# Point mutations in a minibinder against a Myxococcota EGF-like domain-containing protein

The target is an EGF-like domain-containing protein from Myxococcota.

Target sequence: MKKLTSESSQRGGSSRSSQRSGLFMLAVASLGLIALGCESGGVGDPCIPEDEYNPSFSSFSSEEVNVESRSFQCETRVCLVNKFQGRVSCPYGSQGQNENGDADPTSLCPIPGTSPDSTALEDKVTAAVTPQQVDRREDDAVYCSCRCANAQGGTDDGANYCECPSGFSCEKLVDDVGLGGTQLAGSYCVREGTNKVGTGAECNSVQENCPPKYEY

Starting binder sequence: QNPRLFRMVDYLLEKILGPGKHVSEIEYKLSKIRVALRVVFYLREEGFSEEEVQEFLREYKRRYMQ

Here is the predicted structure of the unmutated complex.
């Protein structure tokens, strides 16, 4: 078998497709690279806010905006929390540890990445956690994003800005409060139609009205 | 100006930064800015004026940002 392939001419020794492979492959590769260069990878991907790994952190407030600008979970480096009540890792919330330490550990929110069934208190959130809202879940409010404009709405100041992908718009979320850190202030990519506060009922575990969408 | 407010700020910084947390100087500065943003959000929710918010930010900068 080897000697038969070695005797074939440079072009005639292989299958019927070998004649065009070099030029055709280059053209296809070039088109593919152009298409991939137009998207901001990771915008809209789920993320876990770093505050949720702190067992003493309660929960986000329904009107709060929080930007974590050094998230390693996100290719975009930003984990956005946009007007989201609760914790993504604990939709139904928890009353937390009481003063006597008598709370059943299985009634406490798990720290992200730990088993909900763990009885080890180091795996649990000890602060009380407000339930999420049925009309304002993580798909609308907690995901990877990127900074798309500065606090003045511009992009011409030498910093890096993303283009928001289809389905997202560049929305002003963070004010410049004059403390430095101007790289936090400005606009971020927000899922279209979702820059609003939830108004629905709180998630209720008896009703099972807030099934988790992602494993946290 | 308001000592209760700045006791609350000290409490929030302790909760977020905590003793024994090892963060870079840049991360420490950015975390202080995130705390200030949360406090400004809280002040606006409680009905404080923008002038009162700016007074808070001036004093916060003096106490925590150098």
């Amino acid at each position: 078998m080897k000697k038969l392939t070695s005797e074939s001419s440079q072009r005639g020794g292989s299958s019927r497709s070998s004649q065009r492979s070099g030029l055709f492959m280059l053209a296809v590769a070039s088109l593919g690279l152009i298409a991939l260069g137009c998207e901001s990878g990771g915008v809209g991907d789920p993320c876990i806010p770093e505050d949720e790994y702190n067992p003493s952190f309660s929960s986000f407030s329904s009107e709060e905006v929080n930007v974590e600008s050094r998230s390693f979970q996100c290719e975009t480096r930003v984990c956005l929390v946009n007007k989201f009540q609760g914790r993504v890792s604990c939709p139904y919330g928890s009353q937390g540890q009481n003063e006597n330490g008598d709370a059943d550990p299985t009634s406490l929110c798990p720290i992200p990445g730990t088993s909900p069934d763990s009885t080890a208190l180091e795996d649990k959130v000890t602060a009380a956690v407000t339930p999420q809202q049925v009309d304002r879940r993580e798909d609308d409010a907690v995901y990877c994003s990127c900074r798309c404009a500065n606090a003045q709405g511009g992009t011409d100041d030498g910093a890096n800005y993303c283009e928001c992908p289809s389905g997202f718009s560049c929305e002003k979320l963070v004010d410049d409060v004059g403390l430095g850190g101007t790289q936090l202030a400005g606009s971020y990519c927000v899922r279209e139609g979702t820059n609003k506060v939830g108004t629905g009922a709180e998630c209720n575990s008896v009703q099972e009205n807030c099934p988790p969408k992602y494993e946290y | 100006q308001n000592p209760r407010l700045f006791r609350m700020v000290d409490y929030l910084l302790e909760k977020i930064l905590g003793p024994g947390k090892h963060v870079s100087e840049i991360e420490y500065k950015l975390s202080k800015i995130r705390v200030a943003l949360r406090v400004v959000f809280y002040l606006r929710e409680e009905g404080f004026s923008e002038e009162e918010v700016q007074e808070f930010l001036r004093e916060y900068k003096r106490r925590y940002m150098q």

All structures and mutational effects described here come from computation, and none from experiment.

Variant 1. E45N is predicted to bind about as tightly as the starting design, which remains the current lead. The mutation replaces a negative carboxylate in the binder's second helix with a shorter, neutral amide. Neither design can be placed reliably on the target, so no contacts can be assigned to Glu45 or Asn45.

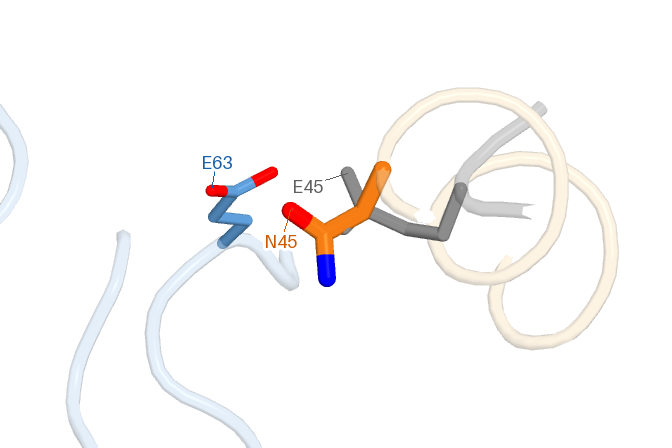
E45N is shown with target Glu63, with the old side chain in gray, the new one in orange and the target residue in blue. Dashes in these pictures mark polar contacts in a single prediction; the discussion ignores those that don't recur across predictions.

Variant 2. With K61M, the binder is predicted to bind more weakly than the current lead. Methionine keeps a long, flexible side chain in the third helix but lacks the charged amine of lysine. That amine may matter, although the binding mode is too uncertain in both designs to identify a partner for it.

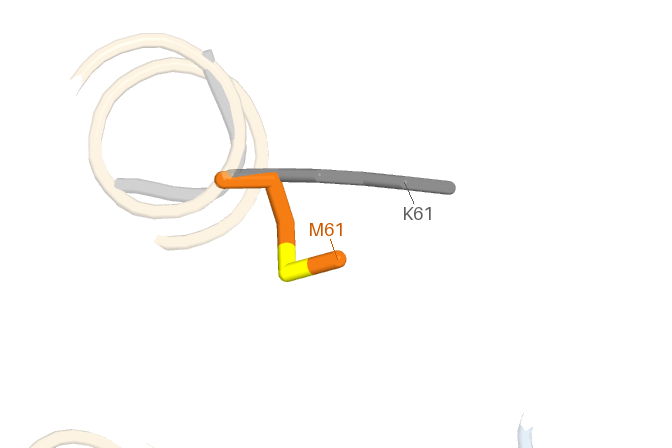
K61M is shown with the previous binder superimposed on the variant's pose.

Variant 3. R34A also weakens predicted binding. Trimming binder Arg34 to a methyl group removes a positive charge and a hydrogen-bond donor from the second helix. Alanine generally suits helices, so lost side-chain chemistry is a likelier cause than a disturbed backbone, but neither model offers dependable contacts to confirm this.

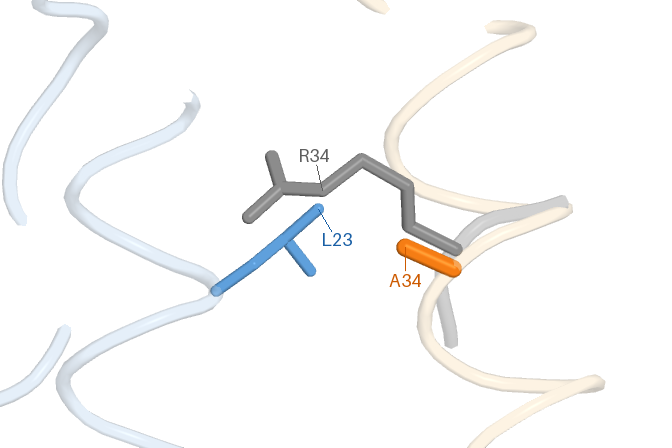
R34A is shown with target Leu23, with the previous binder overlaid on the variant's pose.

Variant 4. The R44N binder is expected to bind more weakly than the current lead. A long, positive side chain late in the second helix becomes short and neutral. Either reach or charge could be responsible, and the unresolved placement of both binders leaves the question open.

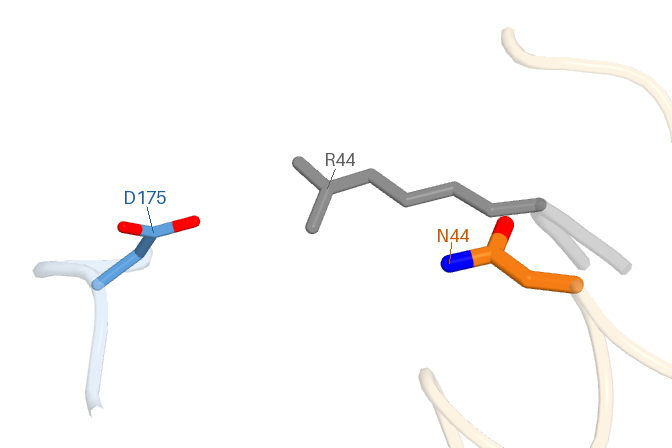
R44N is shown with target Asp175.

Variant 5. L37T is predicted to bind more weakly. Threonine is smaller and more polar than binder Leu37, and its β-branched shape is less suited to the middle of the second helix. The cost may lie in hydrophobic surface or helix stability, as neither complex is defined well enough to point to a contact.

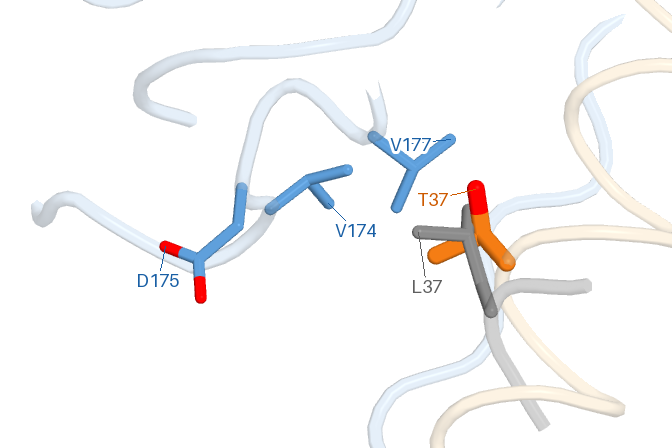
L37T is shown with target Val174, Asp175 and Val177.

Variant 6. For Y60A, the prediction is again weaker binding. The mutation strips a large aromatic side chain from the binder's third helix, which could reduce packing within the binder or against the target. The docking is uncertain before and after, so these possibilities cannot be separated.

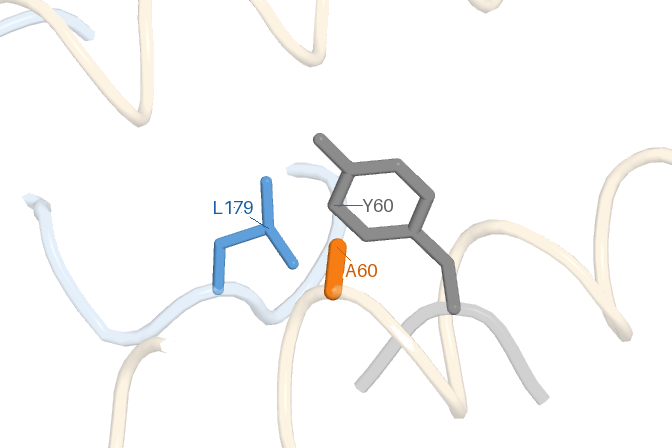
Y60A is shown with target Leu179.

Variant 7. L37P is predicted to bind more weakly than the current lead. Proline lacks the backbone amide hydrogen needed for regular helical bonding. There are again no trustworthy contacts, but the threonine and proline results together suggest that binder position 37 prefers a sizeable, helix-compatible hydrophobic residue.

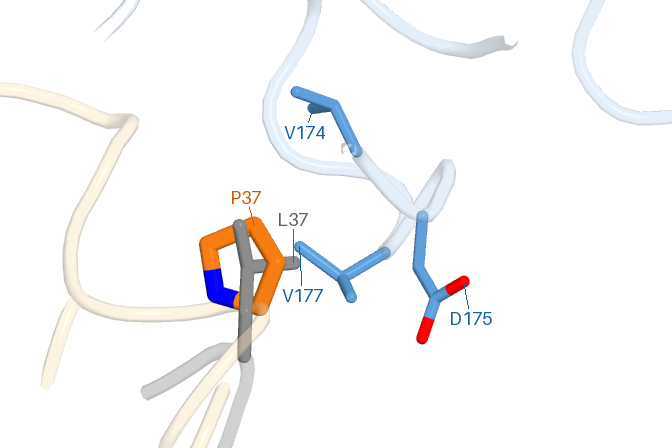
L37P is shown with target Val174, Asp175 and Val177, with the previous binder superimposed on the variant's pose.

Variant 8. E45H leaves predicted binding essentially unchanged, and the starting design stays the current lead. Neither binder adopts a well-defined position on the target. Histidine is mostly uncharged at neutral pH, so, as with asparagine, removing the charge of binder Glu45 appears to achieve little in this background.

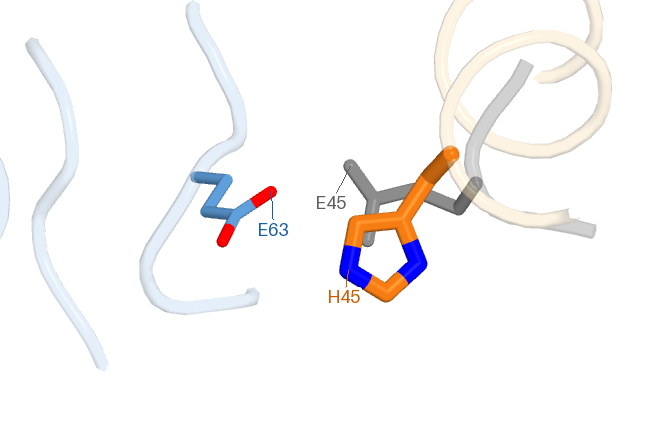
E45H is shown with target Glu63.

Variant 9. E14R is predicted to bind more tightly and becomes the current lead. With this charge reversal in the first helix, the binder's contacts can now be described, yet Arg14 itself has no consistent partner on the target. Direct contacts therefore do not explain the gain. Altered interactions within the binder, or long-range attraction to acidic target residues, may contribute.

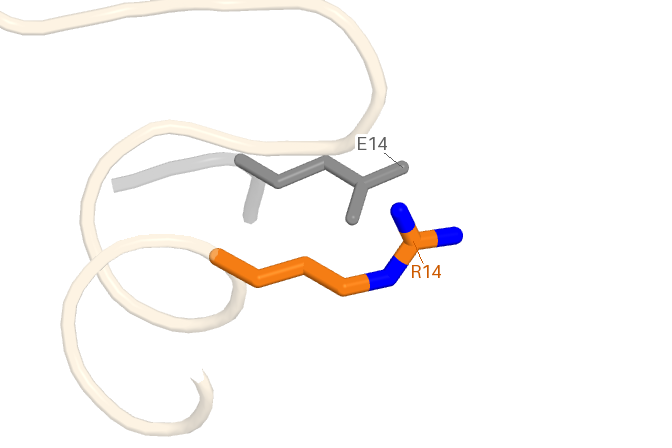
E14R is shown with the previous binder overlaid on the variant's pose.

Variant 10. Adding L57I gives a binder that is predicted to bind more weakly, so leucine is retained. In the current lead, Leu57 in the third helix rests against target Val177 and Leu179, whereas Ile57 reaches only Leu179. Elsewhere, binder Met65 loses its contact with target Leu179, and binder Ile16 gains a backbone hydrogen bond to target Asn54. Moving the side-chain branch closer to the backbone probably spoils the fit to this hydrophobic target loop by more than the new bond repays.

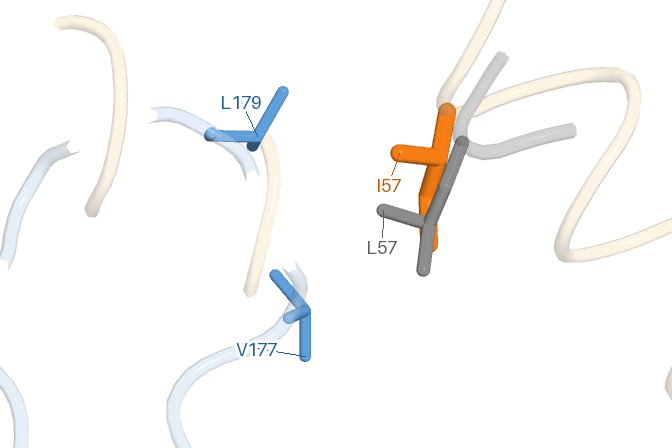
L57I is shown with target Val177 and Leu179.

Variant 11. E45K tightens predicted binding and joins E14R in the current lead. Binder Glu45 lies near target Glu63, bringing negative charges together, while Lys45 only grazes target Ser61 and Glu63. A plausible reading is that repulsion gives way to loose attraction. Since asparagine and histidine make no clear difference here, the positive charge may count for more than removal of the acid, although those variants lack Arg14 and are not strictly comparable.

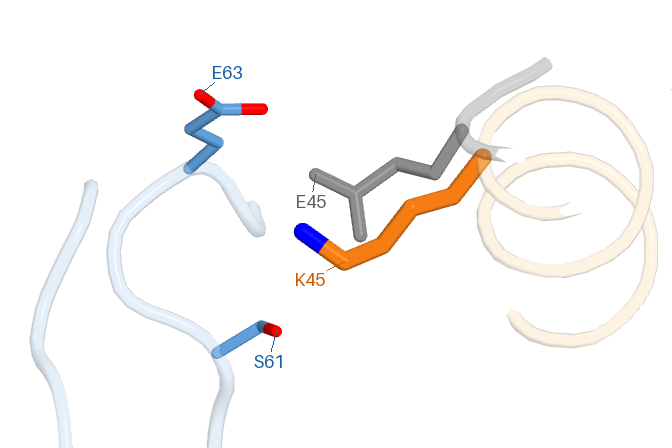
E45K is shown with target Ser61 and Glu63.

Variant 12. With L30D, the binder is predicted to bind more tightly, and the mutation is carried forward with E14R and E45K. Leu30, early in the second helix, sits against target Gly181, whereas Asp30 makes only glancing contact with target Ser69, Gln183 and Leu184. These contacts do not readily account for the improvement. A small, charged side chain may simply suit this partly polar location better than leucine does.

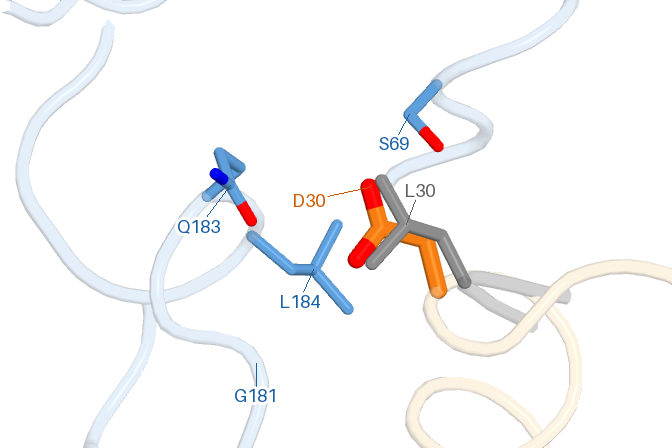
L30D is shown with target Ser69, Gly181, Gln183 and Leu184.

Variant 13. L17K is predicted to bind far more weakly than the current lead and is not kept. Both leucine and lysine at this first-helix position merely brush target Asn54, so the contacts do not explain so large a loss. Leu17 may help hold the binder's helices together, a role that a charged side chain would fill poorly.

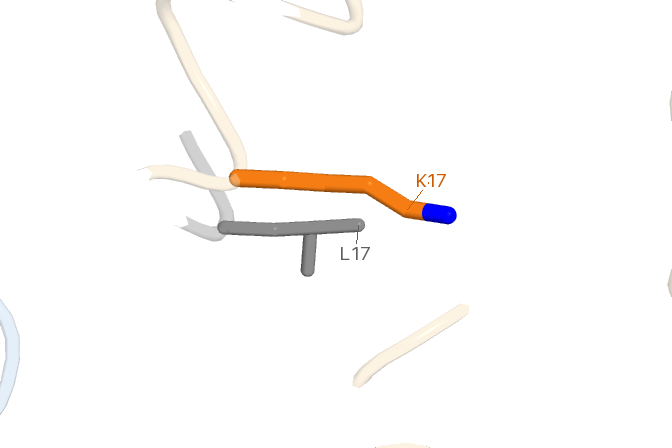
L17K is shown in close-up.

Variant 14. Y42F makes no appreciable difference to predicted binding, and the current lead stands. Tyr42, in the second helix, lightly contacts target Ser59, Ser61 and Glu64, and Phe42 retains the slight contacts with Ser61 and Glu64. Nearby, binder Arg38 loses its salt bridge to target Asp51 and comes to lie against target Phe57. The hydroxyl appears dispensable, perhaps because the changes at Arg38 offset each other.

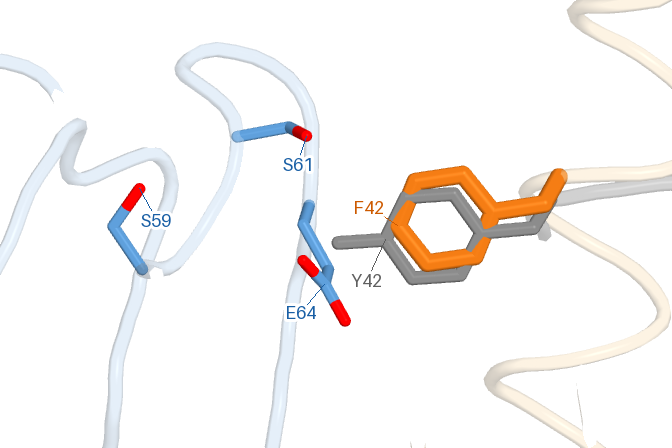
Y42F is shown with target Ser59, Ser61 and Glu64.

Variant 15. Y60F is predicted to bind about as tightly as the current lead, which keeps its tyrosine. Either aromatic ring packs against target Leu179. Together with the weaker predicted binding of Y60A in the starting background, this suggests that the ring matters more than the hydroxyl.

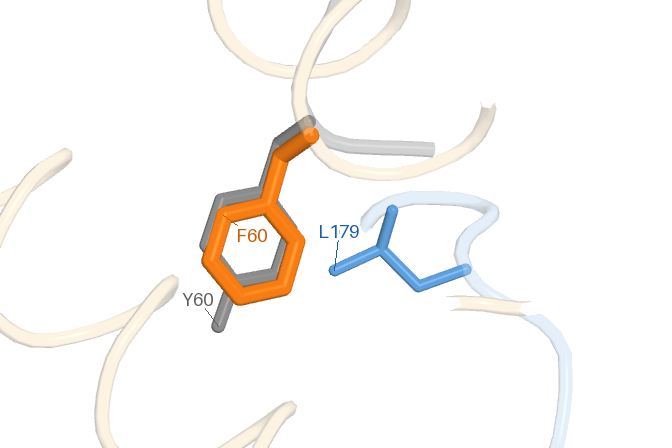
Y60F is shown with target Leu179.

The best design overall is variant 12, which carries E14R, L30D and E45K. It is predicted to bind far more tightly than the starting design, and its interface is modelled with confidence.

Final binder sequence: QNPRLFRMVDYLLRKILGPGKHVSEIEYKDSKIRVALRVVFYLRKEGFSEEEVQEFLREYKRRYMQ

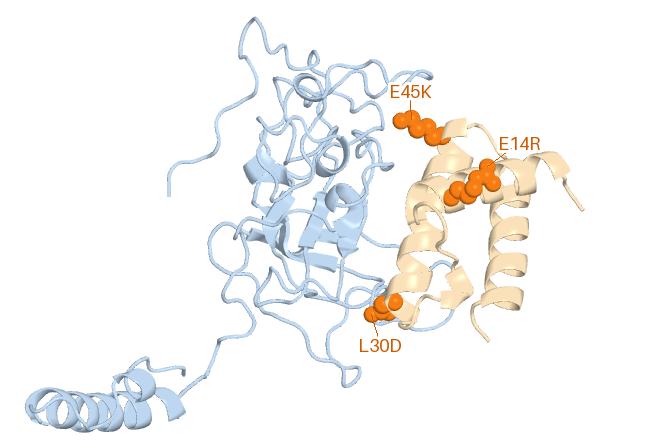
The final complex is shown with the target in pale blue, the binder in pale orange and the side chains from E14R, L30D and E45K as orange spheres.

The predictions favor a binder that presents a hydrophobic face to the target loop from Val177 to Leu184. Target Leu179 is central, gathering binder Ile33, Leu57, Tyr60, Lys61 and Met65, while binder Leu37 and Leu57 cover target Val177. Binder Ile33 also meets target Gly181 and Leu184, binder Lys29 lies against target Gly180, and binder Lys61 hydrogen-bonds to the backbone of target Gly178. Among the residues tried, leucine is preferred at positions 37 and 57, an aromatic ring at 60 and lysine at 61.

Beside this patch, the predictions favor positive side chains facing the target's acidic residues. Binder Arg34 forms a salt bridge with target Asp51, hydrogen-bonds to Asn66 and rests on Glu68, while binder Arg38 pairs with target Asp51 and Glu64. Aromatic residues extend the interface, with binder Phe41 against target Ser61, Glu63 and Glu64, and binder Tyr28 against target Arg70. Binder positions with little or no direct contact also count, with arginine favored at 14, aspartate at 30 and lysine at 45.

The models disfavor an acidic residue near target Glu63, replacement of binder Arg34 or Arg44 with a short neutral side chain, β-branching at 37 or 57, proline at 37 and, most strongly, lysine in place of binder Leu17.